Scientist: A lysine sits on a strand of this site among mostly hydrophobic neighbours, offering a binder both a greasy stalk and a charged tip. It belongs to the S1 motif domain of Helicobacter pylori ribonuclease R.

The target sequence is LELLEKEFLGVVLEVKDWVVVGLKEFIGLKVLVKTNKVFKPLEKVRVTITHADLILGQVRGEITERIKEHVS

The starting nanobody, numbered sequentially rather than by an antibody scheme, is QVQLQESGGGLVQAGGSLRLSCAASGTISSNDPVGWYRQAPGKERELVAGILSPDLLYYADSVKSRFTISRDNAKNTVYLQMNSLKPEDTAVYYCAAIDLGEDFPTYWGQGTQVTVSS

Predicted structure:
Amino acid sequence: LELLEKEFLGVVLEVKDWVVVGLKEFIGLKVLVKTNKVFKPLEKVRVTITHADLILGQVRGEITERIKEHVS
Amino acid sequence: QVQLQESGGGLVQAGGSLRLSCAASGTISSNDPVGWYRQAPGKERELVAGILSPDLLYYADSVKSRFTISRDNAKNTVYLQMNSLKPEDTAVYYCAAIDLGEDFPTYWGQGTQVTVSS
């Protein structure tokens, strides 16, 4: 599926048992990421979607990159 | 291009209150995440409060229940109400906004100093 093979830009929204990423294009679409890496809210990240459950409305993925601020 | 300008900082005694304002030169969408960061000398900049989406607020544990973030979209302004201030709250406070548009930039203010004396 198109979603399962693409990378998306997003913003870290919550850091609890799972990291919750809101996608830039659809901030209401939340991607759940299970990771032992440390993230903080408002970090910009790149994610891939690895699983989508349309019945439960759950989307899971992996953070592939922290997006650094551009050099001034 | 959006410019952010903080105001409301200053010197205050422990236990006191300050209200920081962040005025934006351009329109910031109600969906755009906004936040207040602070940086004390020798420390990394940390997020202390944020409006991450229209219905999702964030507060760092160190400021929870003492600080309140809000925004007035009509005035294009973000606020940080800081109550029960402690000396460890002393820092330069920065306003930031993430533009969810095509270029996906983060805008930063120049910062305002908050100094809490014991």

How do they meet?

Colleague: Every structure here is computed, and each outcome reflects a prediction model's rating of the interface rather than a measurement. That lysine is the target's Lys44. In the binder's CDR3, Ile98 and Phe104 lie against it, while Thr106 and the backbone of Phe104 hydrogen-bond to it. CDR1, CDR2 and the framework cover the target's Leu13, Pro41 and Leu42.

Scientist: What does leucine in place of Val34, in CDR1, do?

Colleague: The variant ranks about level with the start. Either side chain only grazes the target's Leu42, so the extra carbon seems to find nothing to grip. The starting design remains the baseline.

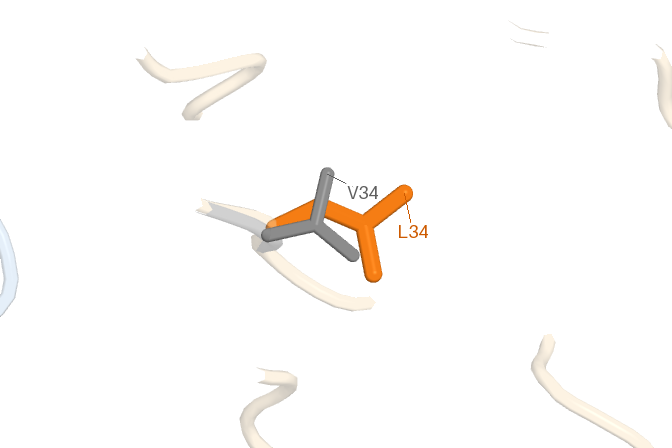
Leucine in place of Val34, with the old side chain gray and the new one orange; target residues, blue in these close-ups, are too distant to appear. Throughout, dashed lines are the polar contacts of just the one model drawn; the description keeps to bonds found in a majority of the models.

Scientist: And leucine in place of Ile28 with phenylalanine in place of Asn31, both in CDR1?

Colleague: That pair is more likely to bind, by the model, and becomes the baseline. Asn31 has no lasting contact, whereas Phe31 rests on the target's Ile27, a hydrophobic loop residue suited to a ring. Position 28 makes no steady contact either way. The ring is the plausible contributor, though the substitutions are not separated.

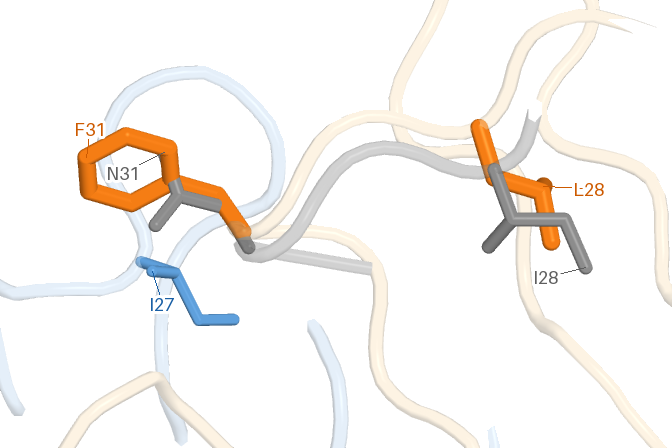
Phenylalanine in place of Asn31 and leucine in place of Ile28, with the target's Ile27.

Scientist: How about proline in place of Leu100, in CDR3?

Colleague: It ranks far lower and is dropped. Leu100 leans on the target's Ile27, but with proline the model cannot place the binder confidently. Proline shortens the side chain and restricts the backbone, and either could unsettle the loop.

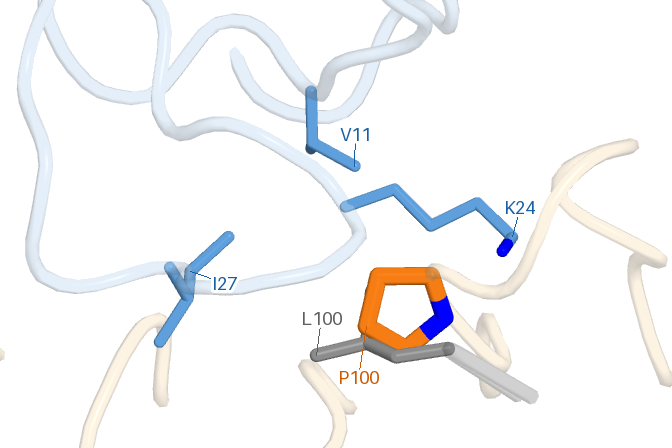
Proline in place of Leu100, overlaid on the earlier pose, with the target's Val11, Lys24 and Ile27.

Scientist: Suppose CDR3 has leucine in place of Ile98 and asparagine in place of Thr106.

Colleague: The calculation strongly disfavors that, so the baseline stands. There, Ile98 sits against the target's Val11, Leu42 and Lys44, and Thr106 hydrogen-bonds to its Lys44 and Glu69. The variant has no reliable pose. Both substitutions remove a branch next to the backbone, which may matter for the loop's shape, but either could be responsible.

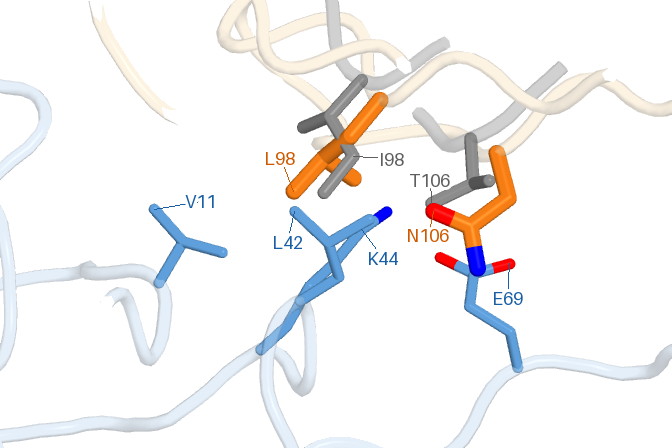
Leucine in place of Ile98 and asparagine in place of Thr106, with the target's Val11, Leu42, Lys44 and Glu69.

Scientist: What about tryptophan in place of Thr106, alone?

Colleague: It is much less likely to bind, by the model, and is not kept. The hydroxyl serving the target's Lys44 and Glu69 gives way to a bulky ring, and the placement becomes uncertain. I infer that this polar spot suits a small hydrogen-bonding side chain.

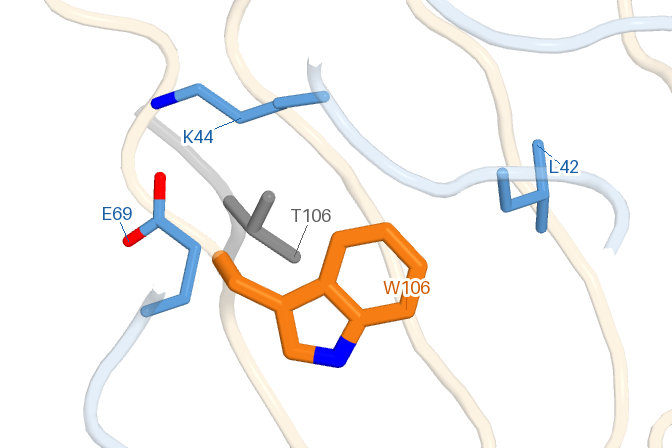
Tryptophan in place of Thr106, with the target's Leu42, Lys44 and Glu69.

Scientist: Take isoleucine in place of Leu100 and leucine in place of Phe104.

Colleague: By the score, that is far inferior, and both are discarded. Ile100 still meets the target's Ile27. Leu104 keeps Leu9, Gly10 and Lys44, backbone hydrogen bond included, but loses the ring's reach to Val11 and Lys24. The binder's Gly101 also loses its backbone bond to Lys24. New salt bridges, from the binder's Asp55 and Asp103 to the target's Lys30 and Lys24 respectively, apparently fail to compensate.

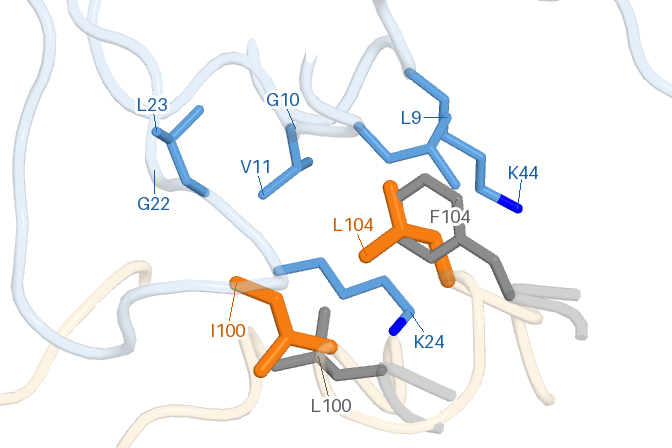
Leucine in place of Phe104 and isoleucine in place of Leu100, with target residues including Leu9, Val11, Lys24 and Lys44.

Scientist: And tryptophan in place of Leu100 with aspartate in place of Pro105?

Colleague: This variant falls far down the ranking, leaving the baseline unchanged. Trp100 lies on the target's Val11, Gly22, Leu23 and Lys24 instead of Ile27. Meanwhile the binder's Ile98 loses Leu42, and Gly101 loses its bond to Lys24, so the big ring may displace the loop. Asp105, like the proline, merely brushes the target's Lys44 despite their opposite charges.

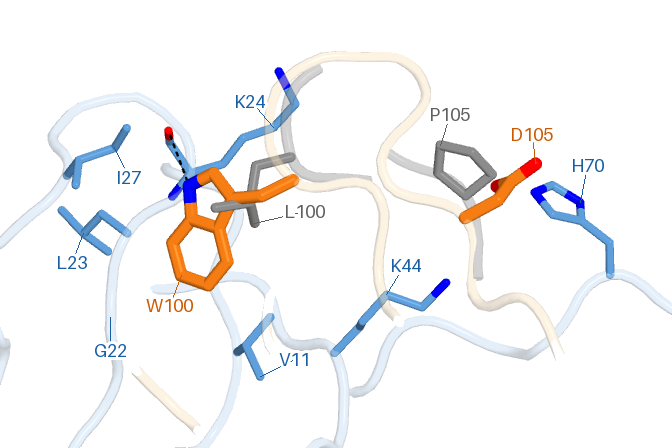
Tryptophan in place of Leu100 and aspartate in place of Pro105, with target residues including Val11, Lys24, Ile27 and Lys44.

Scientist: What happens with phenylalanine in place of both Leu52, in CDR2, and Leu100?

Colleague: Binding becomes much less likely, by the model, so neither carries forward. Leu52 spans the target's Leu13 and Leu42, and Leu100 meets Ile27, but with the rings no dependable pose emerges. Crowding at either position is possible.

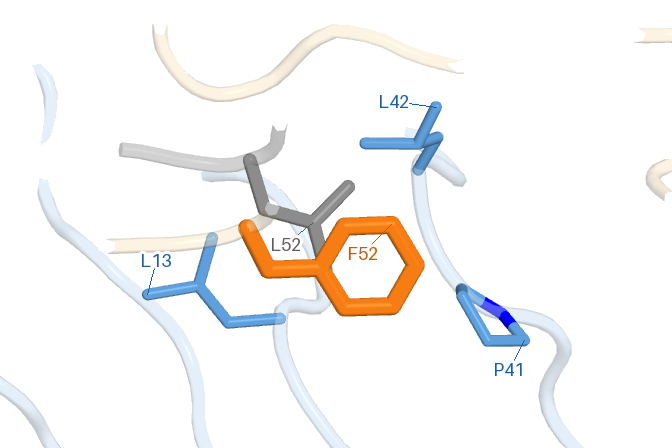
Phenylalanine in place of Leu52, with the target's Leu13, Pro41 and Leu42.

Scientist: How does threonine in place of Ser53, in CDR2, fare?

Colleague: The calculation favors it, and it joins the baseline. Serine hardly reaches the target's Ile27, while threonine settles against its Leu13. The added methyl group probably supplies a little hydrophobic packing on that strand.

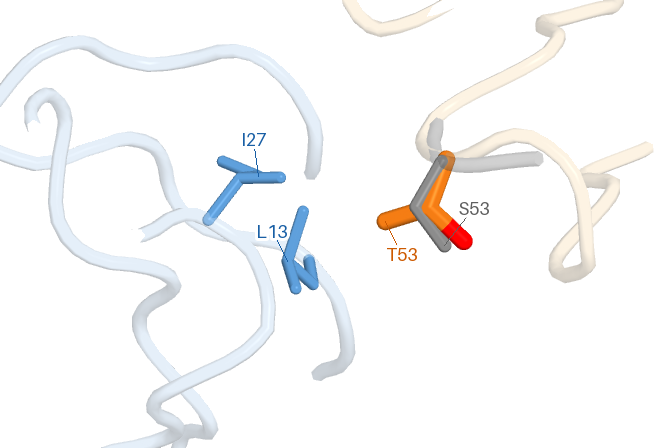
Threonine in place of Ser53, with the target's Leu13 and Ile27.

Scientist: What of isoleucine in place of Tyr58, in CDR2, with tyrosine in place of Glu102, in CDR3?

Colleague: Together they rank much lower and are set aside. Position 58 still contacts the target's Pro41, and position 102 still only skims its Lys24, so the contacts don't explain the drop. Aromatic rings often stack well on proline, and losing that may contribute.

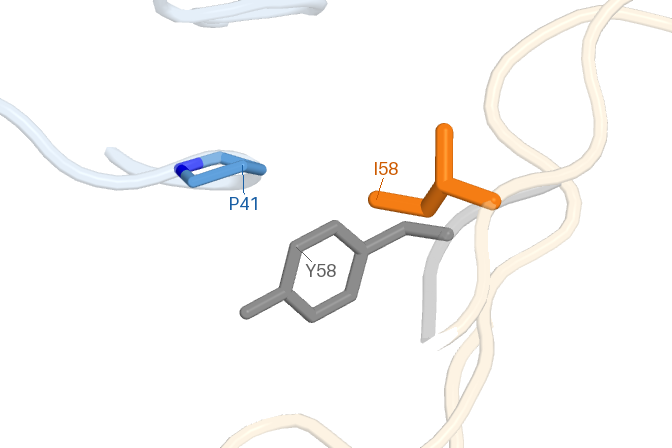
Isoleucine in place of Tyr58, with the target's Pro41.

Scientist: Consider tryptophan in place of Gly101 and asparagine in place of Thr106.

Colleague: That combination is heavily disfavored by the calculation, and the baseline holds. Gly101 bonds through its backbone to the target's Lys24, and Thr106 bonds to Lys44 and Glu69, but the variant finds no convincing placement. Glycine may permit a turn that tryptophan cannot make. However, Asn106 also appears in an earlier variant that fares poorly, so the cause is unresolved.

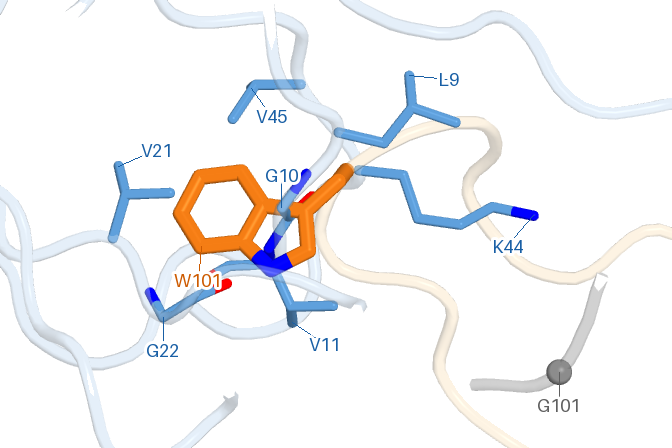
Tryptophan in place of Gly101, overlaid on the earlier pose, with target residues including Leu9, Val11, Gly22 and Lys44.

Scientist: And proline in place of both Leu52 and Glu102?

Colleague: This one is superior by the score and becomes the baseline. Pro52 keeps the target's Leu13 and Leu42, and Pro102 stays at the fringe of Lys24. Elsewhere in the binder, Pro33 shifts from Leu42 to Val11, Tyr37 loses Leu42, and Leu100 gains Lys24. The prolines may stiffen their loops in a suitable shape, but neither can be credited alone.

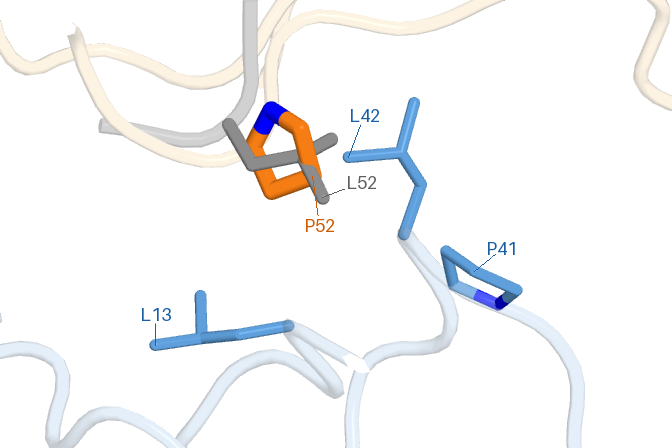
Proline in place of Leu52, with the target's Leu13, Pro41 and Leu42.

Scientist: What about tryptophan in place of Gly35, in CDR1, with glutamine in place of Leu100?

Colleague: It ranks far below the baseline and is dropped. Gly35 lies just within reach of the target's Leu42, and Leu100 covers Lys24 and Ile27, whereas the variant's pose is uncertain. Tryptophan may lack room, or polar glutamine may be a poor partner for Ile27.

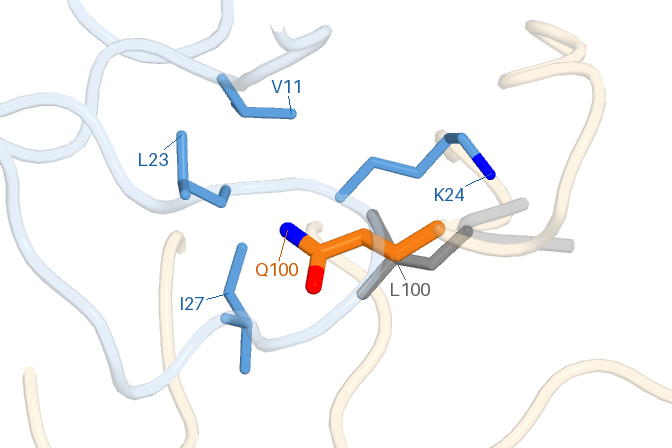
Glutamine in place of Leu100, overlaid on the earlier pose, with the target's Val11, Leu23, Lys24 and Ile27.

Scientist: Does leucine in place of Tyr58 change anything?

Colleague: It makes binding less likely, by the model, so tyrosine stays. Both touch the target's Pro41. With this substitution isolated, there is firmer reason to infer that a flat ring suits that proline better than a branched chain does.

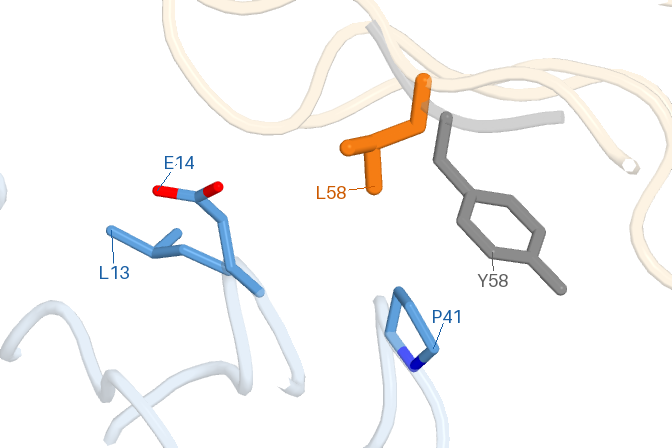
Leucine in place of Tyr58, with the target's Leu13, Glu14 and Pro41.

Scientist: And arginine in place of Pro105?

Colleague: The ranking is essentially unchanged, and it is not adopted. Proline grazes the target's Lys44, and arginine grazes both that and Val71, while the binder's Leu100 loses Lys24. This side chain seems peripheral, since even a positive charge near the lysine is tolerated.

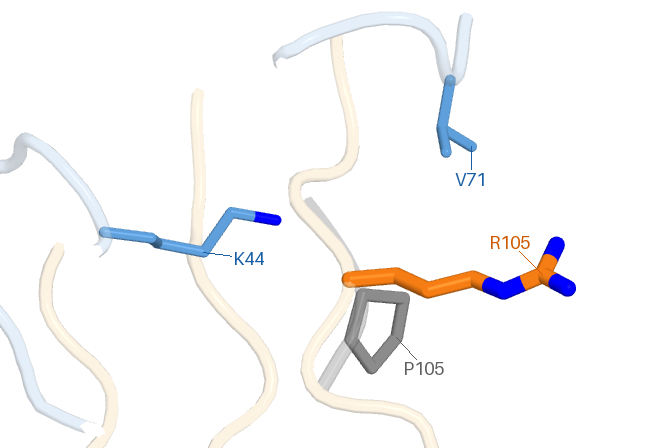
Arginine in place of Pro105, with the target's Lys44 and Val71.

Scientist: How about isoleucine in place of Thr53 with phenylalanine in place of Tyr58?

Colleague: The calculation rates it about equal, so the baseline stays. Ile53 keeps the target's Leu13 and adds Ile27, Phe58 stays on Pro41, and the binder's Tyr37 regains Leu42. The extra packing brings no evident gain. The tyrosine hydroxyl looks dispensable, though the substitutions could offset each other.

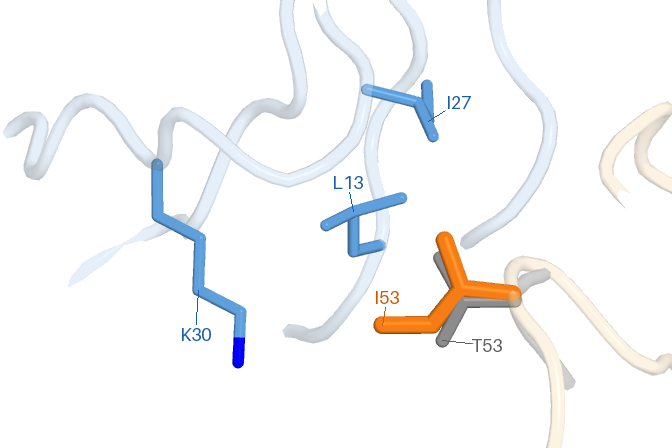
Isoleucine in place of Thr53, with the target's Leu13, Ile27 and Lys30.

Scientist: Which design comes out on top overall?

Colleague: The one carrying Leu28, Phe31, Pro52, Thr53 and Pro102. It ranks far above the start and has a confidently predicted interface, although real binding remains unknown.

Its sequence is QVQLQESGGGLVQAGGSLRLSCAASGTLSSFDPVGWYRQAPGKERELVAGIPTPDLLYYADSVKSRFTISRDNAKNTVYLQMNSLKPEDTAVYYCAAIDLGPDFPTYWGQGTQVTVSS

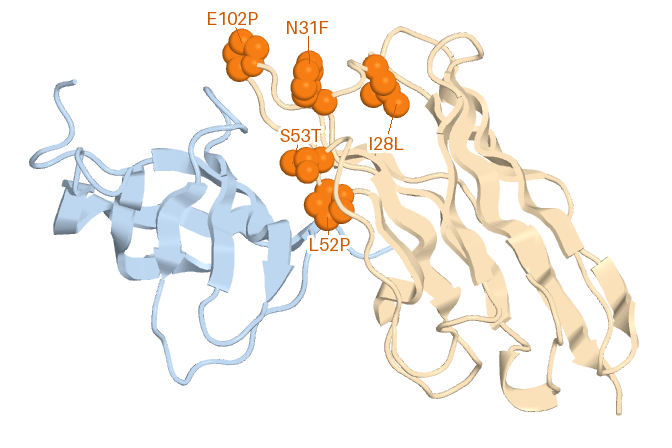
The final complex, with the target pale blue, the binder pale orange and side chains that differ from the start as orange spheres.

Scientist: So what does this target want from a binder?

Colleague: The predictions favor closely fitted hydrophobic cover with a few hydrogen bonds. In CDR3, that means Ile98 on the target's Val11, Leu42 and Lys44, Leu100 on Lys24 and Ile27, the Phe104 ring across Leu9 to Val11, and a small hydroxyl at 106 for Lys44. Around that core, they favor rings at binder positions 31 and 58, facing the target's Ile27 and Pro41, and compact Pro52 and branched Thr53 against its Leu13.

They disfavor proline at 100, tryptophan at 106 and aliphatic side chains at 58. Every other variant that replaces Leu100, alters Ile98, Phe104 or Thr106, or puts tryptophan at Gly35 or Gly101 also ranks far lower. Those substitutions come in pairs, so they are grounds for caution rather than individual verdicts.